# A minibinder against a DUF4911 protein

The target is a DUF4911 domain-containing protein from a Deltaproteobacteria bacterium, possibly just one domain of it.

Target sequence: MPPLRSVQMNPETFKMKKHYLYIDPREIYFLKFILEGYDGLGVINTIDREKGLIRVVVPECQTEVFEMLVSALSEELRLIPADVEEGEGEVTTN

Starting binder, 93 residues: MSKIEEAKKLLEEYGLPYSEEYLELGDEIYELAKKAPEKVKRNISRLGKYGKIILAGVYMSRKAFIAMLSRRKISKEEAKELKKILKEILEEQ

Computed backbone of the complex, before any changes:
């Protein structure tokens, strides 16, 4: 198992996956804080602050860790998978 | 600033309750869980309703983990029990 505090960035595992989620808007800062604490797990962007729509970009090799964090936090932060078309909002989803 | 002081500032920023003993307990739980994540995973049911957050804690910073314990309203008494259980888990094969 790779080290818990590091991202294993082999060339074949450097692919990034986009995860769109709804979150309680008041919790965006807390999720950002949690993700910041795990170096290299993911980069979070707020797509729609009022609706609580966020995008987390995670290395493919870290998907299992990310999904475990989502599972552990889903009830408290009201994390719900969102179905967002990737091409439609690309310019406005920065 | 010590790692515990970083947690204290975060708890104050979010208005979350703590005591100095609570901070120390959270730090100890964090360190125990990080020592053997696979043992924690195999024994997650022994941690009761907090098992998932304890296991996820090995992927958080220390200050995030301690803040999450307070957000989950884990009492000082519950934290002491979690610490005891984690020590037992680490001593087993």
């Amino acid at each position: 198992m790779p080290p818990l505090r590091s991202v294993q960035m082999n060339p074949e595992t450097f692919k990034m996956k986009k995860h769109y989620l709804y979150i309680d808007p008041r919790e965006i800062y807390f999720l950002k804080f949690i993700l910041e604490g795990y170096d290299g797990l993911g980069v979070i962007n707020t797509i729609d602050r009022e609706k609580g729509l966020i995008r987390v970009v995670v290395p493919e090799c870290q998907t299992e860790v990310f999904e475990m964090l989502v599972s552990a936090l889903s009830e408290e932060l009201r994390l719900i998978p969102a179905d967002v078309e990737e091409g439609e909002g690309e310019v406005t989803t920065n | 600033m010590s790692k515990i002081e970083e947690a204290k500032k975060l708890l104050e920023e979010y208005g979350l309750p703590y005591s100095e003993e609570y901070l120390e307990l959270g730090d100890e739980i964090y360190e125990l869980a990080k020592k053997a994540p696979e043992k924690v995973k195999r024994n997650i049911s022994r941690l009761g309703k907090y098992g998932k957050i304890i296991l996820a804690g090995v992927y958080m910073s220390r200050k995030a983990f301690i803040a999450m314990l307070s957000r989950r309203k884990i009492s000082k008494e519950e934290a002491k029990e979690l610490k005891k259980i984690l020590k037992e888990i680490l001593e087993e094969q």

The target's site was largely helical, with a hydrophobic stretch including Phe30, Phe33, Ile34, Tyr38, Val65, Met68, Leu69 and Leu73, and the acidic Glu27, Glu64 and Glu76 alongside. All structures and binding outcomes here were computed, and none was measured.

## Helix 5 and the preceding loop

The first design carried M60P/R71I. Binder Met60 had touched target Leu69, while Arg71 had formed salt bridges with target Glu27 and Glu76 and leaned on Phe30. The pair was expected to hurt binding. No reliable complex emerged; lost charge pairing or a stiffened loop could have been responsible.

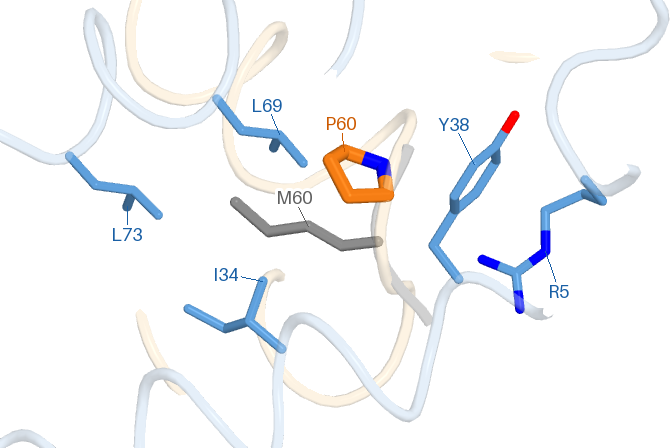
M60P overlaid on the earlier pose near target Ile34, Tyr38 and Leu69, with old side chain gray, new orange and target blue. Throughout, dashed lines are the polar contacts of just the one model drawn; the discussion ignores those that don't recur across predictions.

M68T/R71L replaced the same arginine and binder Met68, which lay against target Phe30 and Leu73. This too was expected to hurt. Placement was uncertain, perhaps because threonine has less reach and leucine cannot pair with glutamate.

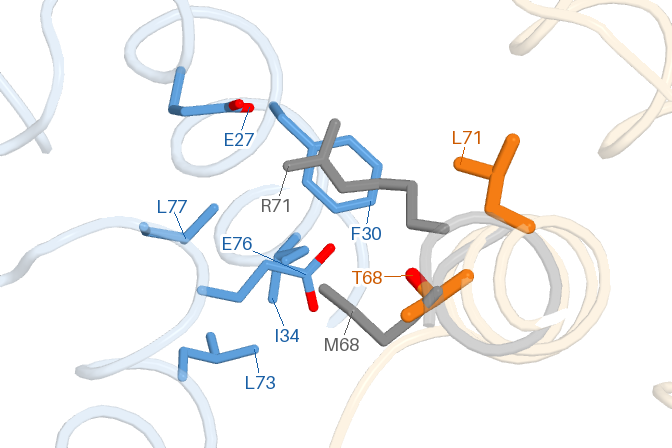
M68T/R71L overlaid on the earlier pose near target Glu27, Phe30, Leu73 and Glu76.

## Helices 1 and 4 and their neighbors

In L10I/A56P, binder Leu10 had rested on target Phe33, and Ala56 had grazed target Leu69 and Ala72. These mutations were expected to help, and the result became the working design. Ile10 reached both target Phe30 and Phe33, and Pro56 sat against target Ala72. Binder Tyr14 and Ser61 gained hydrogen bonds to the target backbone, and Lys63 paired with target Glu36, while Lys52 lost its contacts. A closer fit seemed plausible, though neither mutation could be credited alone.

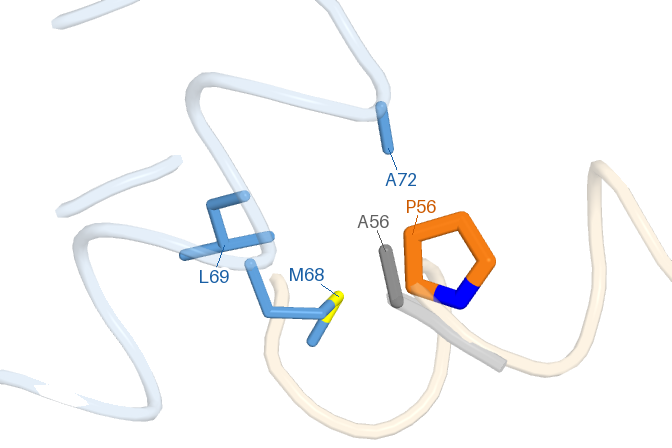
A56P beside target Met68, Leu69 and Ala72.

K52R altered a binder lysine that now had no steady partner. It was expected to hurt considerably. The pose became unreliable, which the contacts did not explain.

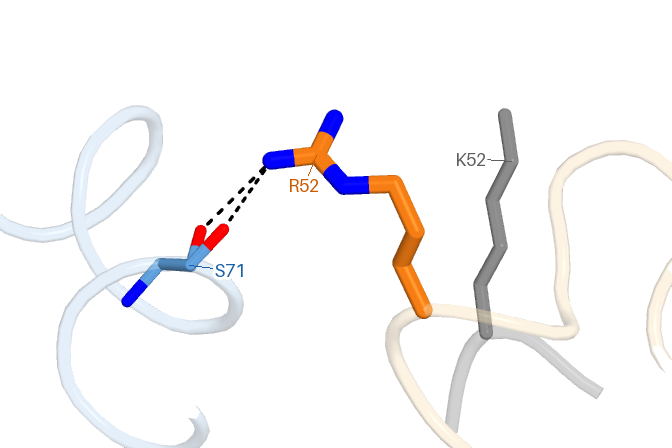
K52R beside target Ser71.

Next came Y14F/A64I. Binder Tyr14 had touched target Phe30 and hydrogen-bonded to the backbone of Arg26 and Phe30; binder Ala64 had met target Phe33 and Ile34. The changes were expected to hurt. Phe14 contacted target Tyr29, Phe30 and Phe33, and Ile64 added target Gly37, but binder Ile10, Tyr59 and Met60 lost contacts. Removing the hydroxyl or crowding position 64 may have outweighed the gains.

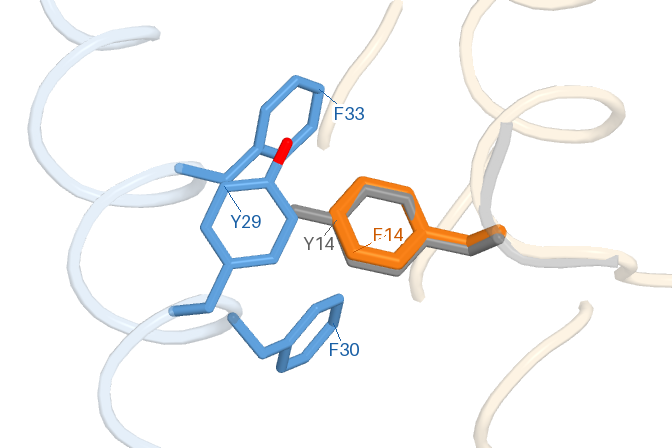
Y14F near target Tyr29, Phe30 and Phe33, with the old binder overlaid on the new pose.

I10K/V58Y changed binder Ile10, which lay on target Phe30 and Phe33, and Val58, which had no consistent contact. The design was expected to hurt binding and could not be placed reliably. A charge may have suited those aromatic rings poorly.

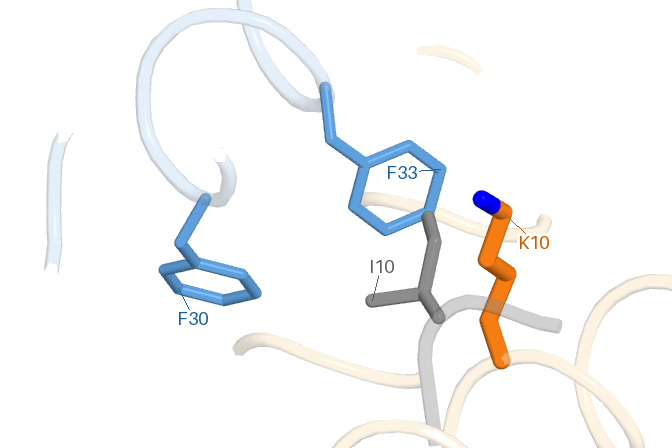
I10K beside target Phe30 and Phe33.

In Y59R/M68H, binder Tyr59 had covered target Tyr38, Val65, Met68 and Leu69, while the binder's Met68 had touched target Phe30 and Glu76. This combination was expected to hurt badly. The complex was poorly defined, possibly because both replacements brought polarity to a mostly oily surface.

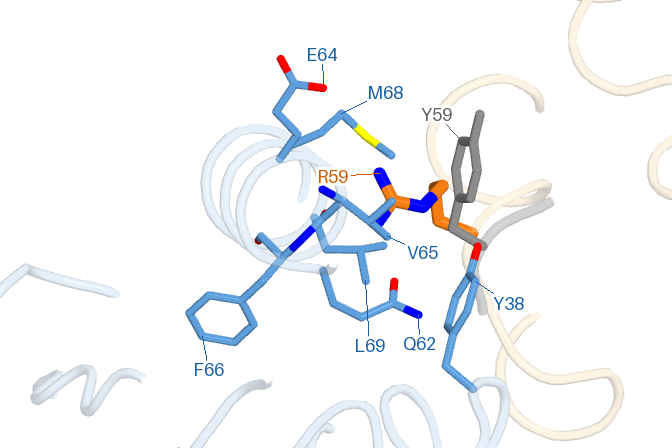
Y59R overlaid on the earlier pose near target Tyr38, Val65, Met68 and Leu69.

L11F enlarged a binder leucine without steady target contact. It was expected to hurt substantially, and left no dependable pose. Interface contacts offered no reason, although the ring might have disturbed the binder's own packing.

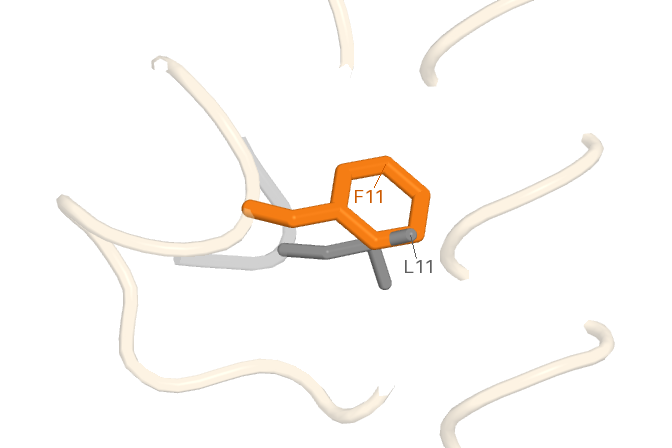
L11F overlaid on the earlier pose, with no target residue close enough to draw.

Y14S/V58I removed the binder tyrosine that engaged target Arg26 and Phe30 and enlarged the noncontacting Val58. The pair was expected to hurt. The arrangement was uncertain; serine probably could not replace the ring's reach.

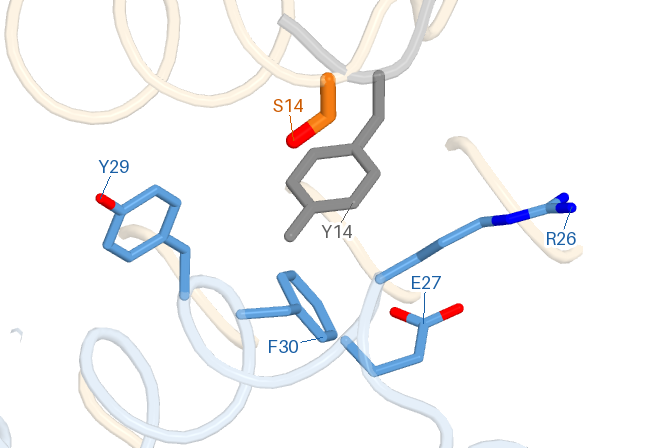
Y14S overlaid on the earlier pose near target Arg26, Tyr29 and Phe30.

## Around target Tyr38 and Ala72

P56F/Y59F changed binder Pro56, against target Ala72, and Tyr59, over the target's Tyr38 and Val65 patch. It was expected to hurt greatly. No trustworthy pose resulted, perhaps from excess bulk at 56, though the missing hydroxyl could also have mattered.

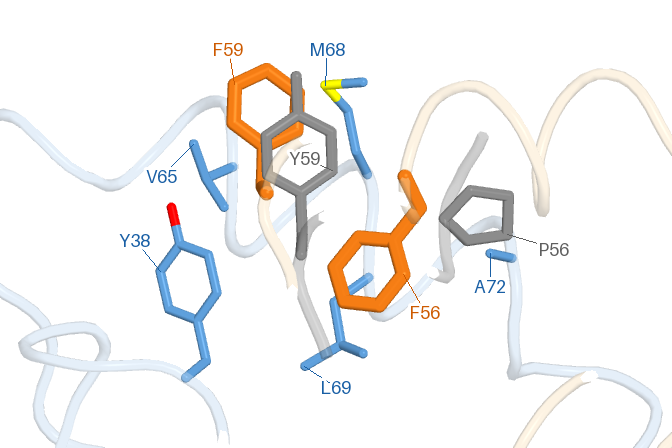
P56F/Y59F beside target Tyr38, Val65, Met68 and Ala72.

Y59K/R71V replaced that same tyrosine and the binder arginine bridging target Glu27 and Glu76. Together they were expected to hurt severely. Placement was unreliable, plausibly because aromatic coverage and charge pairing were surrendered at once.

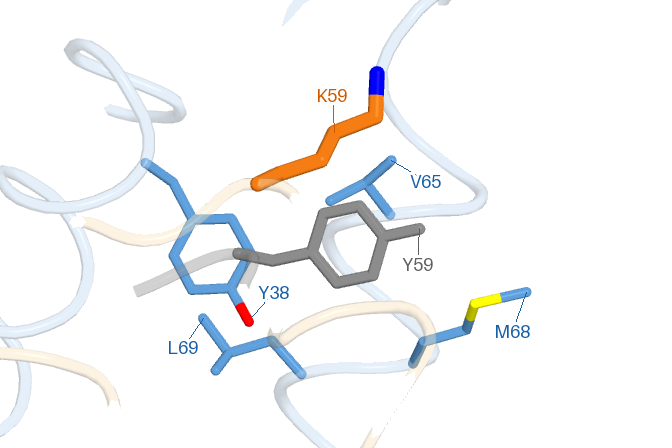
Y59K beside target Tyr38, Val65, Met68 and Leu69.

M60P was then tried alone, with binder Met60 now resting on target Ile34. It was expected to hurt considerably, and the complex was unresolved. Proline lacks methionine's reach and may have distorted the loop, so the first design's setback need not have come from position 71.

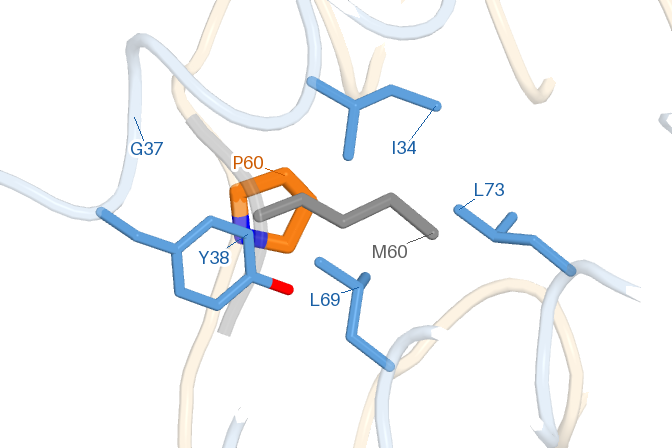
M60P beside target Ile34, Gly37 and Tyr38.

In L55I/P56M, binder Leu55 had only brushed target Met68, and Pro56 had met target Ala72. These mutations were expected to hurt badly. The pose was doubtful, again consistent with limited room at 56, although branching at 55 might have contributed.

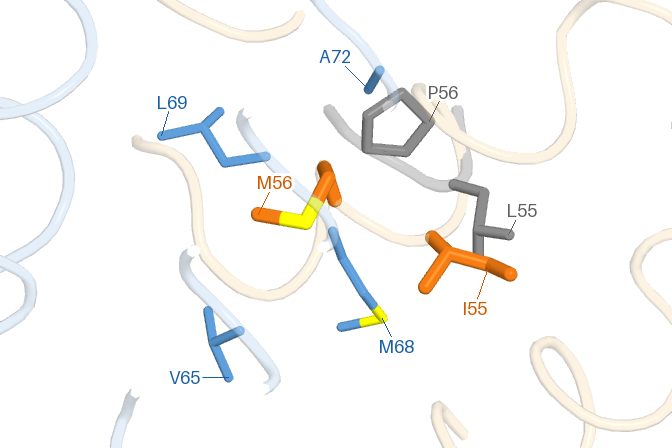
L55I/P56M beside target Val65, Met68, Leu69 and Ala72.

I10Y/P56W placed aromatics where binder Ile10 touched target Phe30 and Phe33 and Pro56 touched target Ala72. It was expected to hurt substantially. No convincing complex formed, and crowding at either position seemed possible.

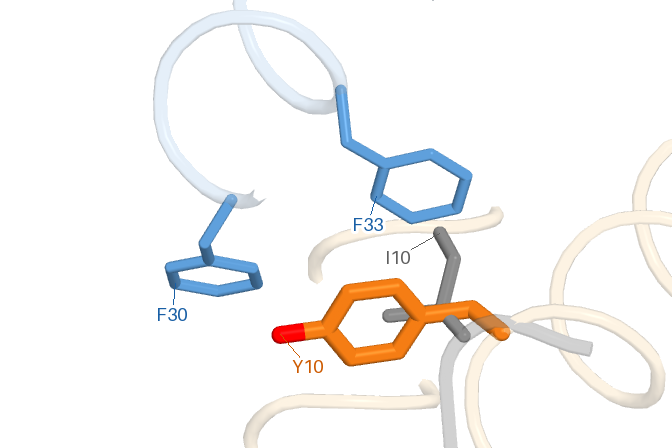
I10Y beside target Phe30 and Phe33.

## The end of helix 5

M68Y/L69I changed binder Met68, against target Phe30 and Glu76, and binder Leu69, which lacked a steady partner. The pair was expected to help and became the working design. Tyr68 met target Leu73, while Ile69 stayed unengaged. Binder Leu16 reached target Phe30, Leu55 settled on target Met68, and Pro56 gained a backbone hydrogen bond to target Tyr38. Binder Ile10 left target Phe30, and Tyr14 lost its hydrogen bonds. The interface appeared to have resettled, with neither mutation isolated as the cause.

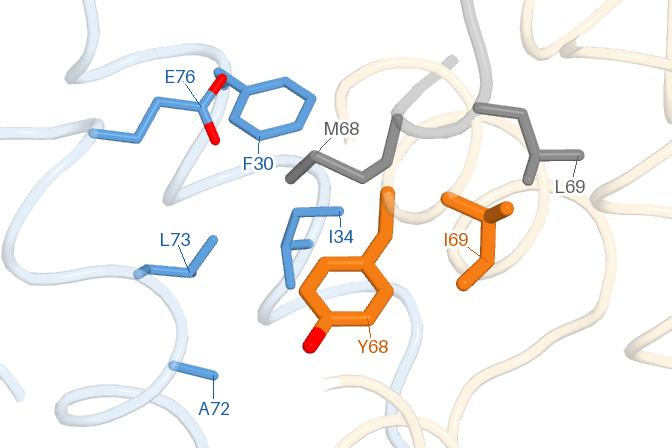
M68Y/L69I near target Phe30, Ile34, Leu73 and Glu76.

R72Y replaced a binder arginine that formed a salt bridge with target Glu76. It was expected to help greatly and was carried forward. Tyr72 lay against that glutamate and hydrogen-bonded to the backbone of target Ala72, while binder Lys41 gained a salt bridge with target Glu64. A ring offering both surface contact and a hydroxyl apparently served better than a flexible charge.

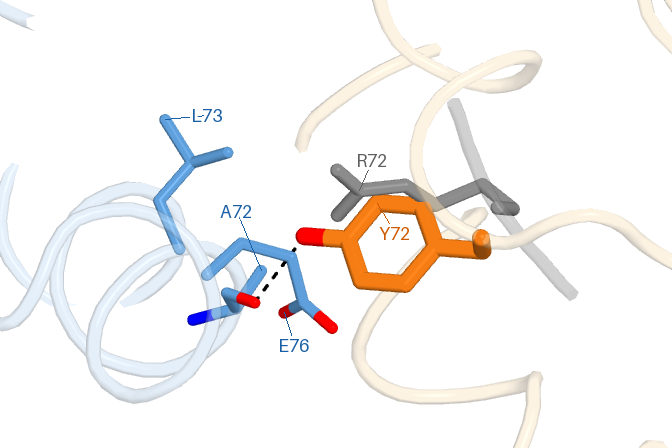
R72Y beside target Ala72, Leu73 and Glu76.

## The contacts of helices 1 and 4

In Y14V/L55K, binder Tyr14 had spanned target Tyr29 and Phe33, and Leu55 had touched target Met68. The design was expected to hurt considerably. Val14 kept only target Tyr29, Lys55 still met target Met68, and binder Lys52 regained target Ser71 and Ala72. Reduced aromatic coverage or a charge beside methionine may have been costly.

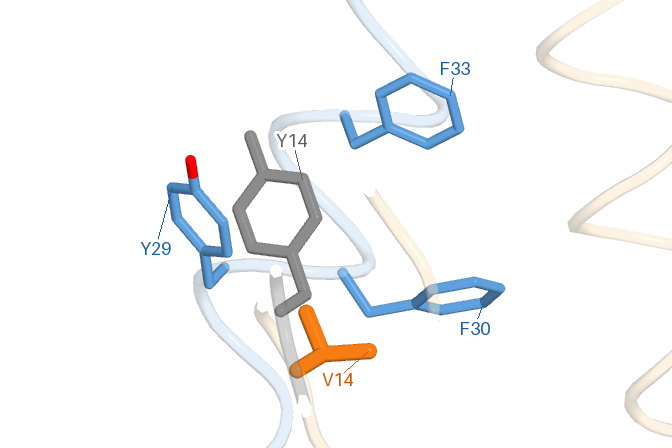
Y14V beside target Tyr29, Phe30 and Phe33.

L11F/Y59K changed binder Leu11, now grazing target Phe30, and Tyr59, on target Tyr38 and Val65. It was expected to hurt. Phe11 made no steady contact, while Lys59 kept both partners, presumably through its hydrocarbon stem. Since L11F had been unfavorable alone, lysine's share was unclear.

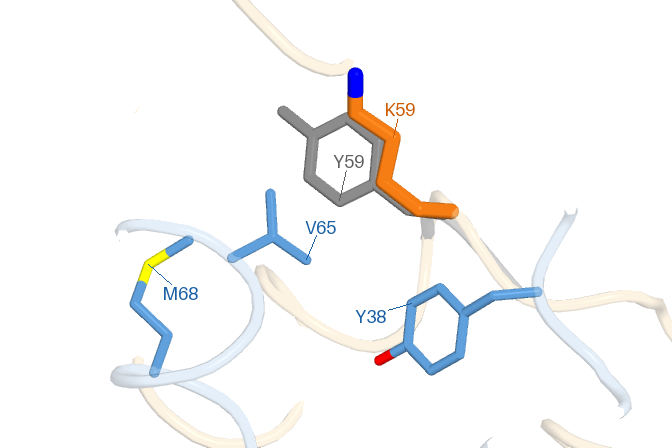
Y59K beside target Tyr38, Val65 and Met68.

## The interface as a whole

The best design carried L10I/A56P/M68Y/L69I/R72Y. It was predicted to bind far better than the start, with a confidently modelled interface.

Its sequence: MSKIEEAKKILEEYGLPYSEEYLELGDEIYELAKKAPEKVKRNISRLGKYGKIILPGVYMSRKAFIAYISRYKISKEEAKELKKILKEILEEQ

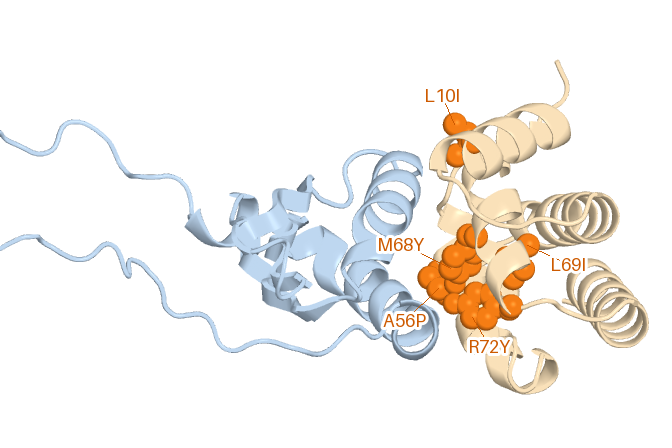
The final complex, with target pale blue, binder pale orange and changed side chains as orange spheres.

The predictions favored hydrophobic coverage of the target's aromatic patch: binder Ile10, Tyr14, Ala64 and Ala67 over Phe33, and Leu16 on Phe30. Binder Leu55 and compact Pro56 met target Met68, Tyr59 and Met60 covered target Tyr38, and Tyr68 lay on target Ile34, Leu69 and Leu73. On the polar side, they favored binder Arg71 and Lys41 opposite target Glu27 and Glu64, and Ser61 bonding backbone to backbone with target Gly37. The clearest single gain was tyrosine at binder position 72, against target Glu76.

The predictions disfavored Arg52, Phe11 and Pro60 in the binder, each tested alone. On weaker evidence from paired mutations, they also argued against bulk at 56, small residues at 14, charges at 10, 55 or 59, and aliphatic replacements for Arg71.